# Minibinder mutations against a DeoR family transcriptional regulator

The target is a DeoR family transcriptional regulator from Gammaproteobacteria.

Target sequence: MLPLERQEKILGIIKDKGVVSVGELVDALGVSHMTIRRDIQRLEQLNALASVSGGVALPQRTRLLNEPSHRDKTLMFPQEKEAIGLAAMSHIPQNSTIYLDAGTTTLALARKLVDRKDLLIVTNDFAIANLMIEQGQGELIHTGGRLCRENQSTVGHLTAVMLENLFIDVAFISASSWNLRGLSTPNEDKAIVKQSVARVSEKCILLSDSSKYGKMANFLVLPLSELDLIISDVGLSGAVAQLADLKVAVELAP

Starting binder sequence: STVTVDGLTVTVKAIDGKAVVEANYDGQIRTLVYAFDKDEKRQTRKWKYTYRDGDDPVMFELIITVEVDDDGNATATVTAKKVPPN

Computed backbone of the complex, before any changes:
Amino acid sequence: MLPLERQEKILGIIKDKGVVSVGELVDALGVSHMTIRRDIQRLEQLNALASVSGGVALPQRTRLLNEPSHRDKTLMFPQEKEAIGLAAMSHIPQNSTIYLDAGTTTLALARKLVDRKDLLIVTNDFAIANLMIEQGQGELIHTGGRLCRENQSTVGHLTAVMLENLFIDVAFISASSWNLRGLSTPNEDKAIVKQSVARVSEKCILLSDSSKYGKMANFLVLPLSELDLIISDVGLSGAVAQLADLKVAVELAP
Amino acid sequence: STVTVDGLTVTVKAIDGKAVVEANYDGQIRTLVYAFDKDEKRQTRKWKYTYRDGDDPVMFELIITVEVDDDGNATATVTAKKVPPN
């Protein structure tokens, strides 16, 4: 079993049980204590789990100082991202212009849109652009701009200025951290891109697995009032009432 | 309120100023929660859901209606129909 496959299974076990000991993970996965401790250390570095009394758990209300790389994010919560992508398809009108923000959750949506000939897709993400080059049937505009190599996207002022020349019917926005006060990022150049997207878009939808909720970073991106809908997995269920009270519709995809 | 249409079962409730919608297609459960306007006597919201039927997508259009009486009591109803996928 590859280390990354094992680490995904570790996160799944924690999600099911809440708090899981190292011994329980050893028994479930059939590997040494040292192997599990290395996996836990890596996942803690990614802020995908936290050490607590009795073992490890999913993080609560943590400060996000750095974002995971695109490669690391691709392995995190793939079933949830698939379900979120399927749910998001319902919100795309025929013959529309949509924005797909950089991220692995929006990439899951993009994979479901390759046969759509009626869309103009705008993106700053190179993984989405490459997918559409290889498999897409419709038009694509890549925003260009300064490369964020770690996240395989463009960011900053040039990206933002390009976006200001467009009208977008529906924007699908990703976030590495958000809570009741809004979306945030440790990267100011990403914040200005998402802010420009919101300004030029008729409708804004957040696509986010539930592990991103309860986090905050140094740069505010958007208040939740700028969102028309949040699509997430069932792990967000404990926050749904509070989010709806802020006049944001919440859709949970199993 | 509960309706069943073409294999989709939808339950809707009005609770604490919110519409809570649960849709189940072949064990694929989708939930929608949103706040309704307590000052409007009758309000509707259209919602499209995509589910999988094997490899093929199946799409439904839901119309959720919330009615608020003079005492502030809310009831929610839903209709659903199968629509062509996008």
């Amino acid at each position: 079993m590859l280390p990354l496959e094992r680490q995904e299974k570790i996160l799944g076990i924690i999600k099911d049980k809440g708090v899981v000991s190292v011994g329980e993970l050893v028994d479930a996965l059939g590997v040494s204590h040292m192997t599990i401790r290395r996996d836990i250390q890596r996942l803690e570095q990614l802020n995908a789990l936290a050490s607590v009394s009795g073992g490890v758990a999913l993080p609560q209300r943590t400060r996000l100082l750095n974002e995971p790389s695109h490669r690391d994010k691709t392995l995190m919560f793939p079933q949830e991202k698939e379900a979120i992508g399927l749910a998001a398809m319902s919100h795309i009108p025929q013959n529309s212009t949509i924005y797909l923000d950089a991220g692995t959750t929006t990439l899951a949506l993009a994979r479901k849109l390759v046969d759509r000939k009626d869309l103009l897709i705008v993106t700053n993400d190179f993984a989405i652009a490459n997918l559409m080059i290889e498999q897409g049937q419709g038009e694509l505009i890549h925003t260009g701009g300064r490369l964020c190599r770690e996240n395989q996207s463009t960011v900053g002022h040039l990206t933002a200025v390009m976006l200001e020349n467009l009208f977008i019917d529906v924007a699908f926005i990703s976030a590495s951290s958000w809570n009741l006060r809004g979306l945030s990022t440790p990267n100011e150049d990403k914040a200005i891109v998402k802010q420009s997207v919101a300004r030029v878009s008729e409708k804004c939808i957040l696509l986010s697995d539930s592990s991103k909720y309860g986090k905050m970073a140094n740069f505010l991106v958007l208040p939740l009032s700028e969102l028309d809908l949040i699509i997430s997995d069932v792990g967000l269920s404990g926050a749904v009432a509070q989010l709806a009270d802020l006049k944001v519709a919440v859709e949970l995809a199993p | 309120s509960t309706v069943t249409v073409d294999g989709l079962t939808v339950t809707v409730k009005a609770i604490d100023g919110k519409a809570v919608v649960e849709a189940n297609y072949d064990g694929q459960i989708r939930t929608l929660v949103y706040a309704f306007d307590k000052d409007e006597k009758r309000q509707t919201r259209k919602w499209k859901y995509t589910y999988r039927d094997g490899d093929d997508p199946v799409m439904f259009e839901l119309i959720i209606t919330v009615e608020v009486d003079d005492d502030g009591n809310a009831t929610a109803t839903v209709t659903a129909k199968k629509v062509p996928p996008n």

All structures and outcomes here are a model's predictions, plausible but untested by experiment.

1. With alanine in place of Val33, on the binder's fourth strand, the mutant scores far below the starting design. Valine rests against target Val240 and makes a main-chain hydrogen bond with target Val250. With alanine, the model cannot place the binder reliably. Either residue could make that bond, so valine's hydrophobic bulk or its preference for strands is probably what matters.

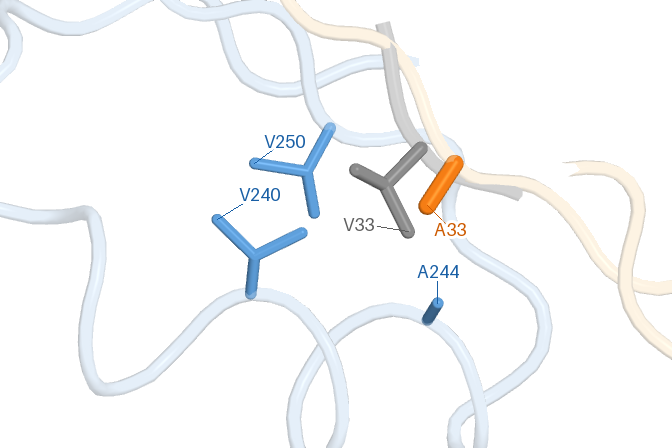
Alanine (orange) in place of binder Val33 (gray), with target Val240, Ala244 and Val250 in blue. Here and below, any dashes link polar atoms that lie close in one sampled model; the text goes by what most predictions agree on, which may be fewer bonds.

2. Tyrosine in place of Lys18, on the third strand, gives a poorer predicted binder. Lysine lies along target Ala241 and Ala244 and ends in a salt bridge with Asp245. Tyrosine loses Ala241 and offers the aspartate a neutral hydrogen bond, likely a poor exchange for a charge pair.

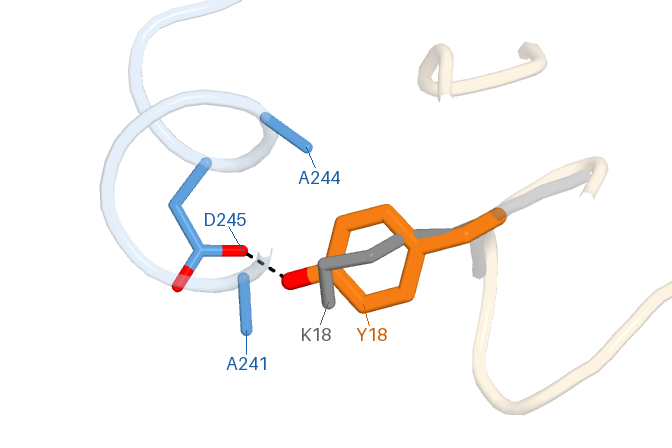
Tyrosine in place of Lys18, with target Ala241, Ala244 and Asp245.

3. A mutant with leucine in place of Ala35, on the fourth strand, is predicted to bind far worse. Alanine only grazes target Ala244 and Lys247, and leucine yields no trustworthy complex. There may be too little room here for a larger side chain.

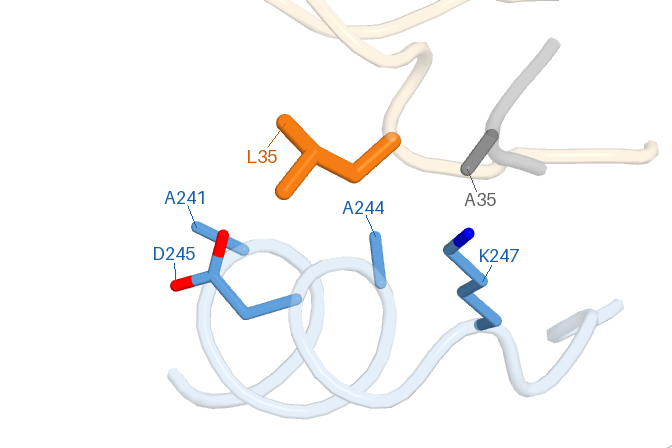
Leucine in place of Ala35, with target Ala241, Ala244, Asp245 and Lys247.

4. Tyrosine in place of Trp47, on the fifth strand, makes the design much less likely to bind, by the model. The indole sits against target His91 and Leu229 and hydrogen-bonds to Glu251. Tyrosine gives this up for glancing contact with target His91 and Ala249, so an aromatic ring alone seems insufficient.

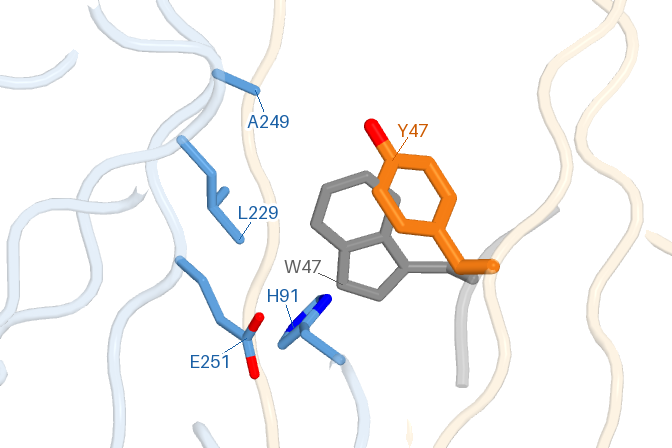
Tyrosine in place of Trp47, with target His91, Leu229, Ala249 and Glu251.

5. Arginine in place of Lys18 scores about level with the incumbent, still the starting design, and lysine stays. Arginine preserves the contacts with target Ala241, Ala244 and Asp245, consistent with a preference for a long, positive side chain. New salt bridges, from the arginine to target Glu8 and from binder Lys13 to target Glu5, bring no evident benefit.

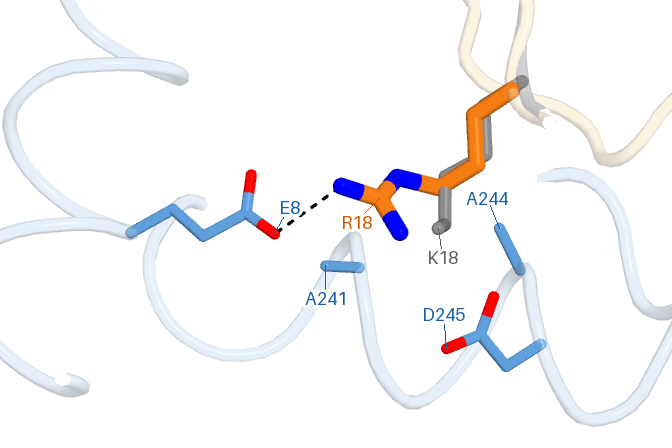
Arginine in place of Lys18, with target Glu8, Ala241, Ala244 and Asp245.

6. With histidine in place of Thr31, on the fourth strand, the design is predicted to bind worse. Both residues lean on target Leu252 and pair with its backbone, so the contacts do not explain the drop. Beta-branched threonine may simply support the strand better.

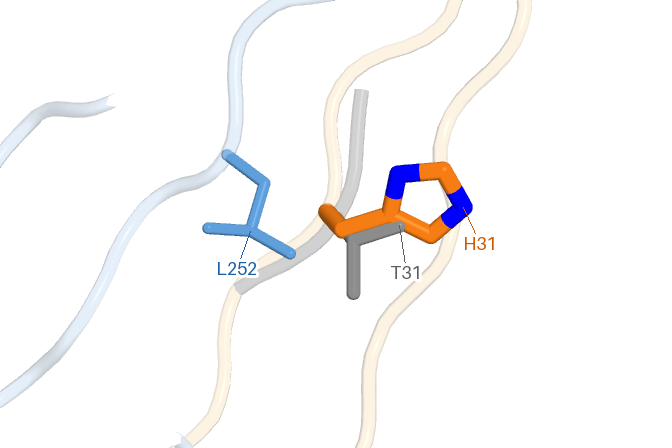
Histidine in place of Thr31, with target Leu252.

7. Tryptophan in place of Tyr34, further along that strand, scores below the incumbent. Either ring meets target Ala249. The indole finds no additional partner, and its extra bulk is perhaps awkward to accommodate.

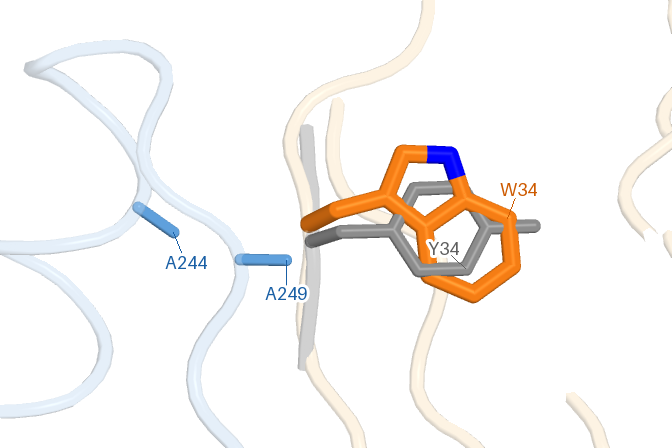
Tryptophan in place of Tyr34, with target Ala244 and Ala249.

8. Phenylalanine in place of Tyr51, on the fifth strand, gives a better predicted binder, which becomes the incumbent. Both rings just brush target Leu86, leaving the gain without an obvious contact behind it. The hydroxyl may have been poorly suited to its surroundings.

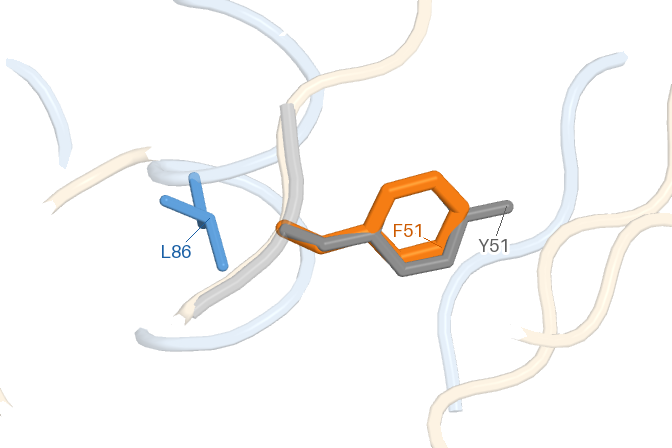
Phenylalanine in place of Tyr51, with target Leu86.

9. This mutant combines histidine in place of Trp47 with threonine in place of Ile63, on the sixth strand, and is predicted to bind worse. Histidine keeps the contact with target Leu229 and the hydrogen bond to Glu251, but no longer nestles against His91 or Glu251. Binder position 63 has no lasting target contact either way, though a polar residue there could unsettle the fold. This pair alone cannot assign the blame.

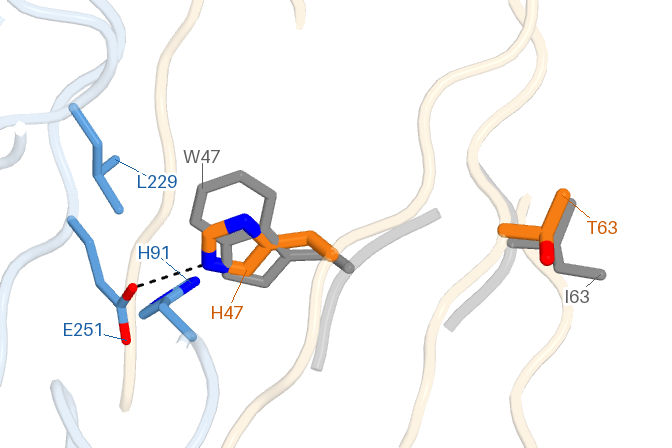
Histidine in place of Trp47 and threonine in place of Ile63, with target His91, Leu229 and Glu251.

10. Isoleucine in place of Lys18, together with phenylalanine in place of Ala35, scores far below the incumbent. The model finds no convincing arrangement of the two proteins. Isoleucine cannot form the salt bridge to target Asp245, and phenylalanine adds bulk where leucine fared badly. Either or both could be responsible.

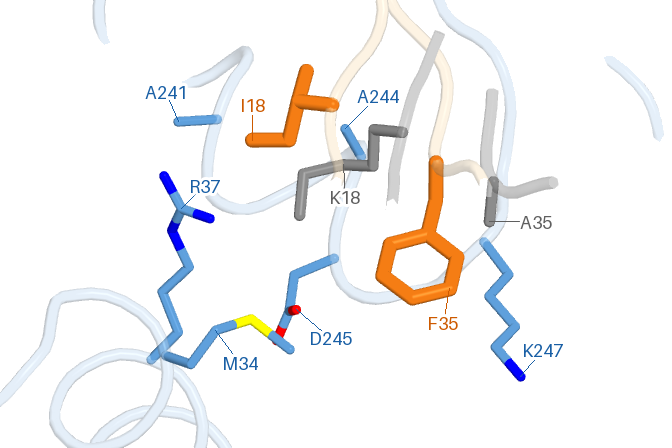
Isoleucine in place of Lys18 and phenylalanine in place of Ala35, with target residues including Ala241, Ala244, Asp245 and Lys247.

11. Phenylalanine in place of Arg45, on the fifth strand, makes a much poorer predicted binder. Arginine only skims target Ala249, and phenylalanine has no consistent partner. Meanwhile, binder Trp47 trades its packing against target Glu251 for Ala249. That shift suggests an indirect effect, but hardly accounts for so large a loss.

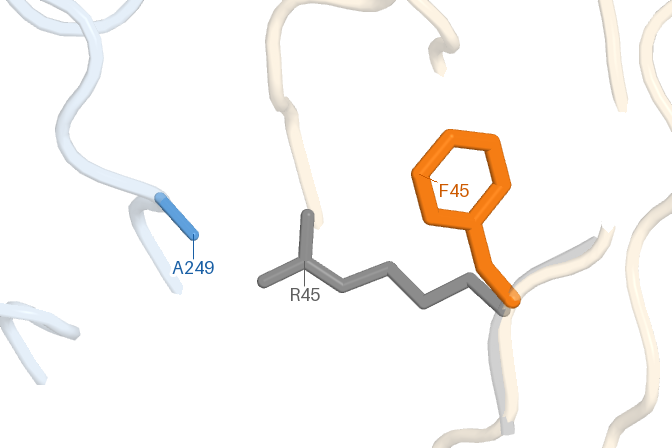
Phenylalanine in place of Arg45, with target Ala249.

12. With arginine in place of Lys18 and asparagine in place of Thr50, on the fifth strand, the mutant is less likely to bind, by the model. Threonine touches target Leu86 and hydrogen-bonds to Ser90 through both backbone and side chain. Asparagine still touches Ser90 but bonds to the Leu86 backbone instead. Arginine was neutral earlier, which casts suspicion on asparagine, although this time the salt bridge to target Asp245 is also missing.

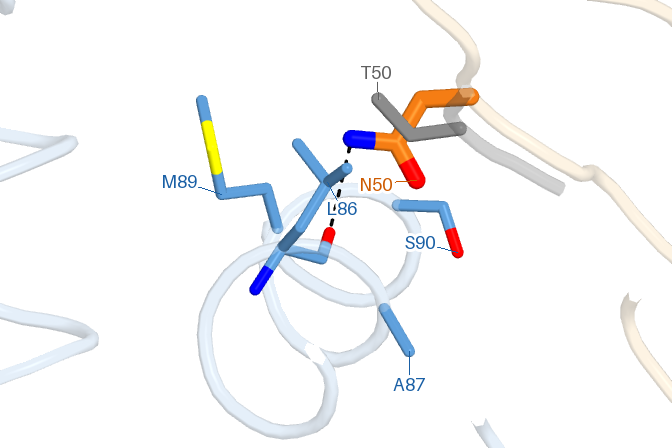
Asparagine in place of Thr50, with target Leu86, Ala87, Met89 and Ser90.

13. Serine in place of Arg30, on the fourth strand, scores above the incumbent and is carried forward. Arginine lies against target Ala87 and Ala253, whereas serine hydrogen-bonds to the backbone of target Leu252 and meets Pro254. Binder Gln28 and Phe51 now reach that proline too, and binder Lys48 settles against target Ser90. The smaller residue probably lets the target's C-terminus sit closer.

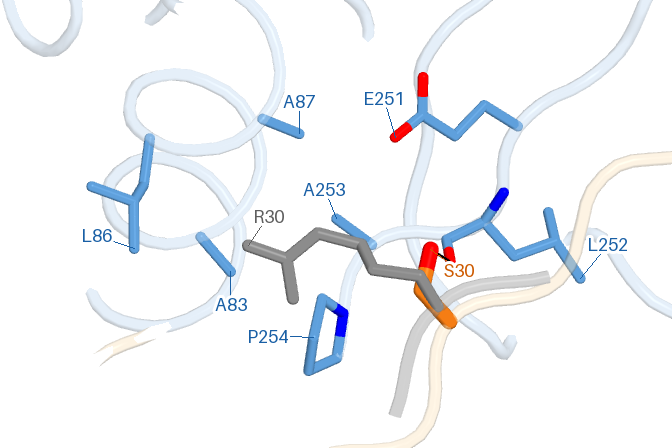
Serine in place of Arg30, with target residues including Ala87, Leu252, Ala253 and Pro254.

14. A mutant with phenylalanine in place of Tyr49 and valine in place of Pro57, on the fifth and sixth strands, is predicted to bind better and becomes the incumbent. Their own contacts are unchanged: residue 49 rests on target Glu251 and residue 57 grazes target Leu86. Elsewhere, binder Trp47 regains its hydrogen bond to Glu251 and binder Met59 reaches target Met89, while binder Ser30 loses its hydrogen bond and binder Arg52 leaves Leu86. Valine may make a more regular strand than proline, but neither mutation is tested alone.

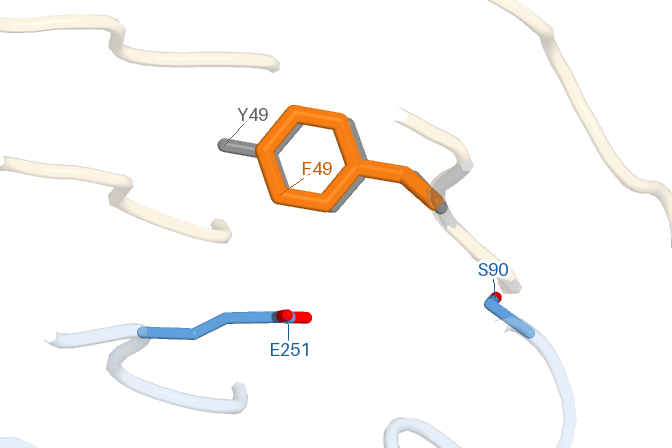
Phenylalanine in place of Tyr49, with target Ser90 and Glu251.

15. Phenylalanine in place of both Leu32 and Arg52, on the fourth and fifth strands, gives a poorer predicted binder. The rings gain contact with target Ala249 and Leu86, respectively, and the likely repulsion between arginine and target Lys112 disappears. However, the salt bridge to target Glu82 goes too, as do the hydrogen bond from binder Trp47 and the contacts of binder Gln28 and Met59. These losses apparently outweigh the new packing, though the mutations cannot be separated.

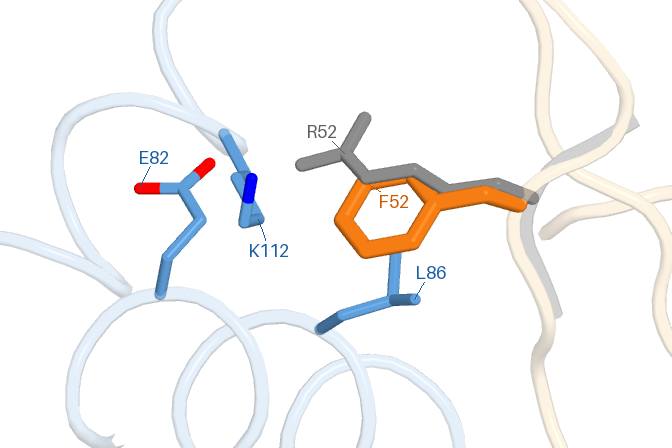
Phenylalanine in place of Arg52, with target Glu82, Leu86 and Lys112.

16. Histidine in place of Trp47, now alone, scores about the same as the incumbent, so tryptophan stays. Unlike tyrosine, histidine retains target Leu229 and the hydrogen bond to Glu251, suggesting that these matter more than the lost contact with target His91. The result also points to threonine at binder position 63 as the liability in mutant 9, although the background has since changed.

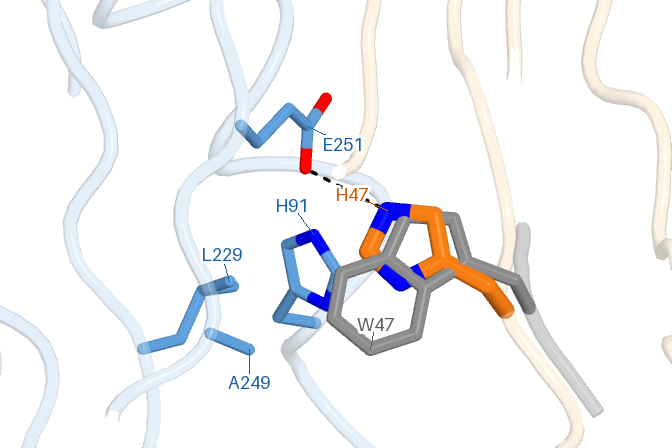
Histidine in place of Trp47, with target His91, Leu229, Ala249 and Glu251.

The best design overall is mutant 14, a far better predicted binder than the start. It carries serine in place of Arg30, phenylalanine in place of both Tyr49 and Tyr51, and valine in place of Pro57.

Final binder sequence: STVTVDGLTVTVKAIDGKAVVEANYDGQISTLVYAFDKDEKRQTRKWKFTFRDGDDVVMFELIITVEVDDDGNATATVTAKKVPPN

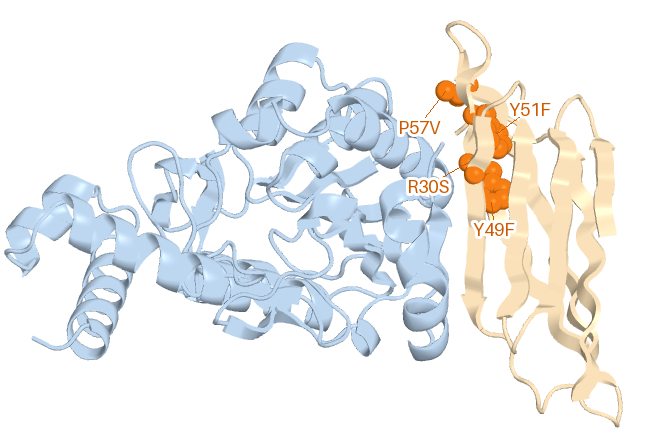
The final complex, with the target in pale blue, the binder in pale orange and side chains that differ from the start as orange spheres.

Against this target, the predictions favor a binder strand that pairs with the backbone of target Val250 and Leu252, using beta-branched residues at binder positions 31 and 33. Around these they prefer small residues at 30 and 35, and tyrosine over tryptophan at 34. Position 18 suits a long, positive side chain facing target Asp245.

On the binder's next strand, they favor tryptophan or histidine at 47 to engage target Leu229 and Glu251, arginine over phenylalanine at 45, and phenylalanine over tyrosine at 51. Paired mutations give more tentative support to threonine at 50 for target Ser90, arginine at 52 for target Glu82, isoleucine at 63, and phenylalanine at 49 together with valine at 57. The changes most clearly to avoid in the binder are shrinking Val33 to alanine, enlarging Ala35, and putting phenylalanine at 45 or tyrosine at 47.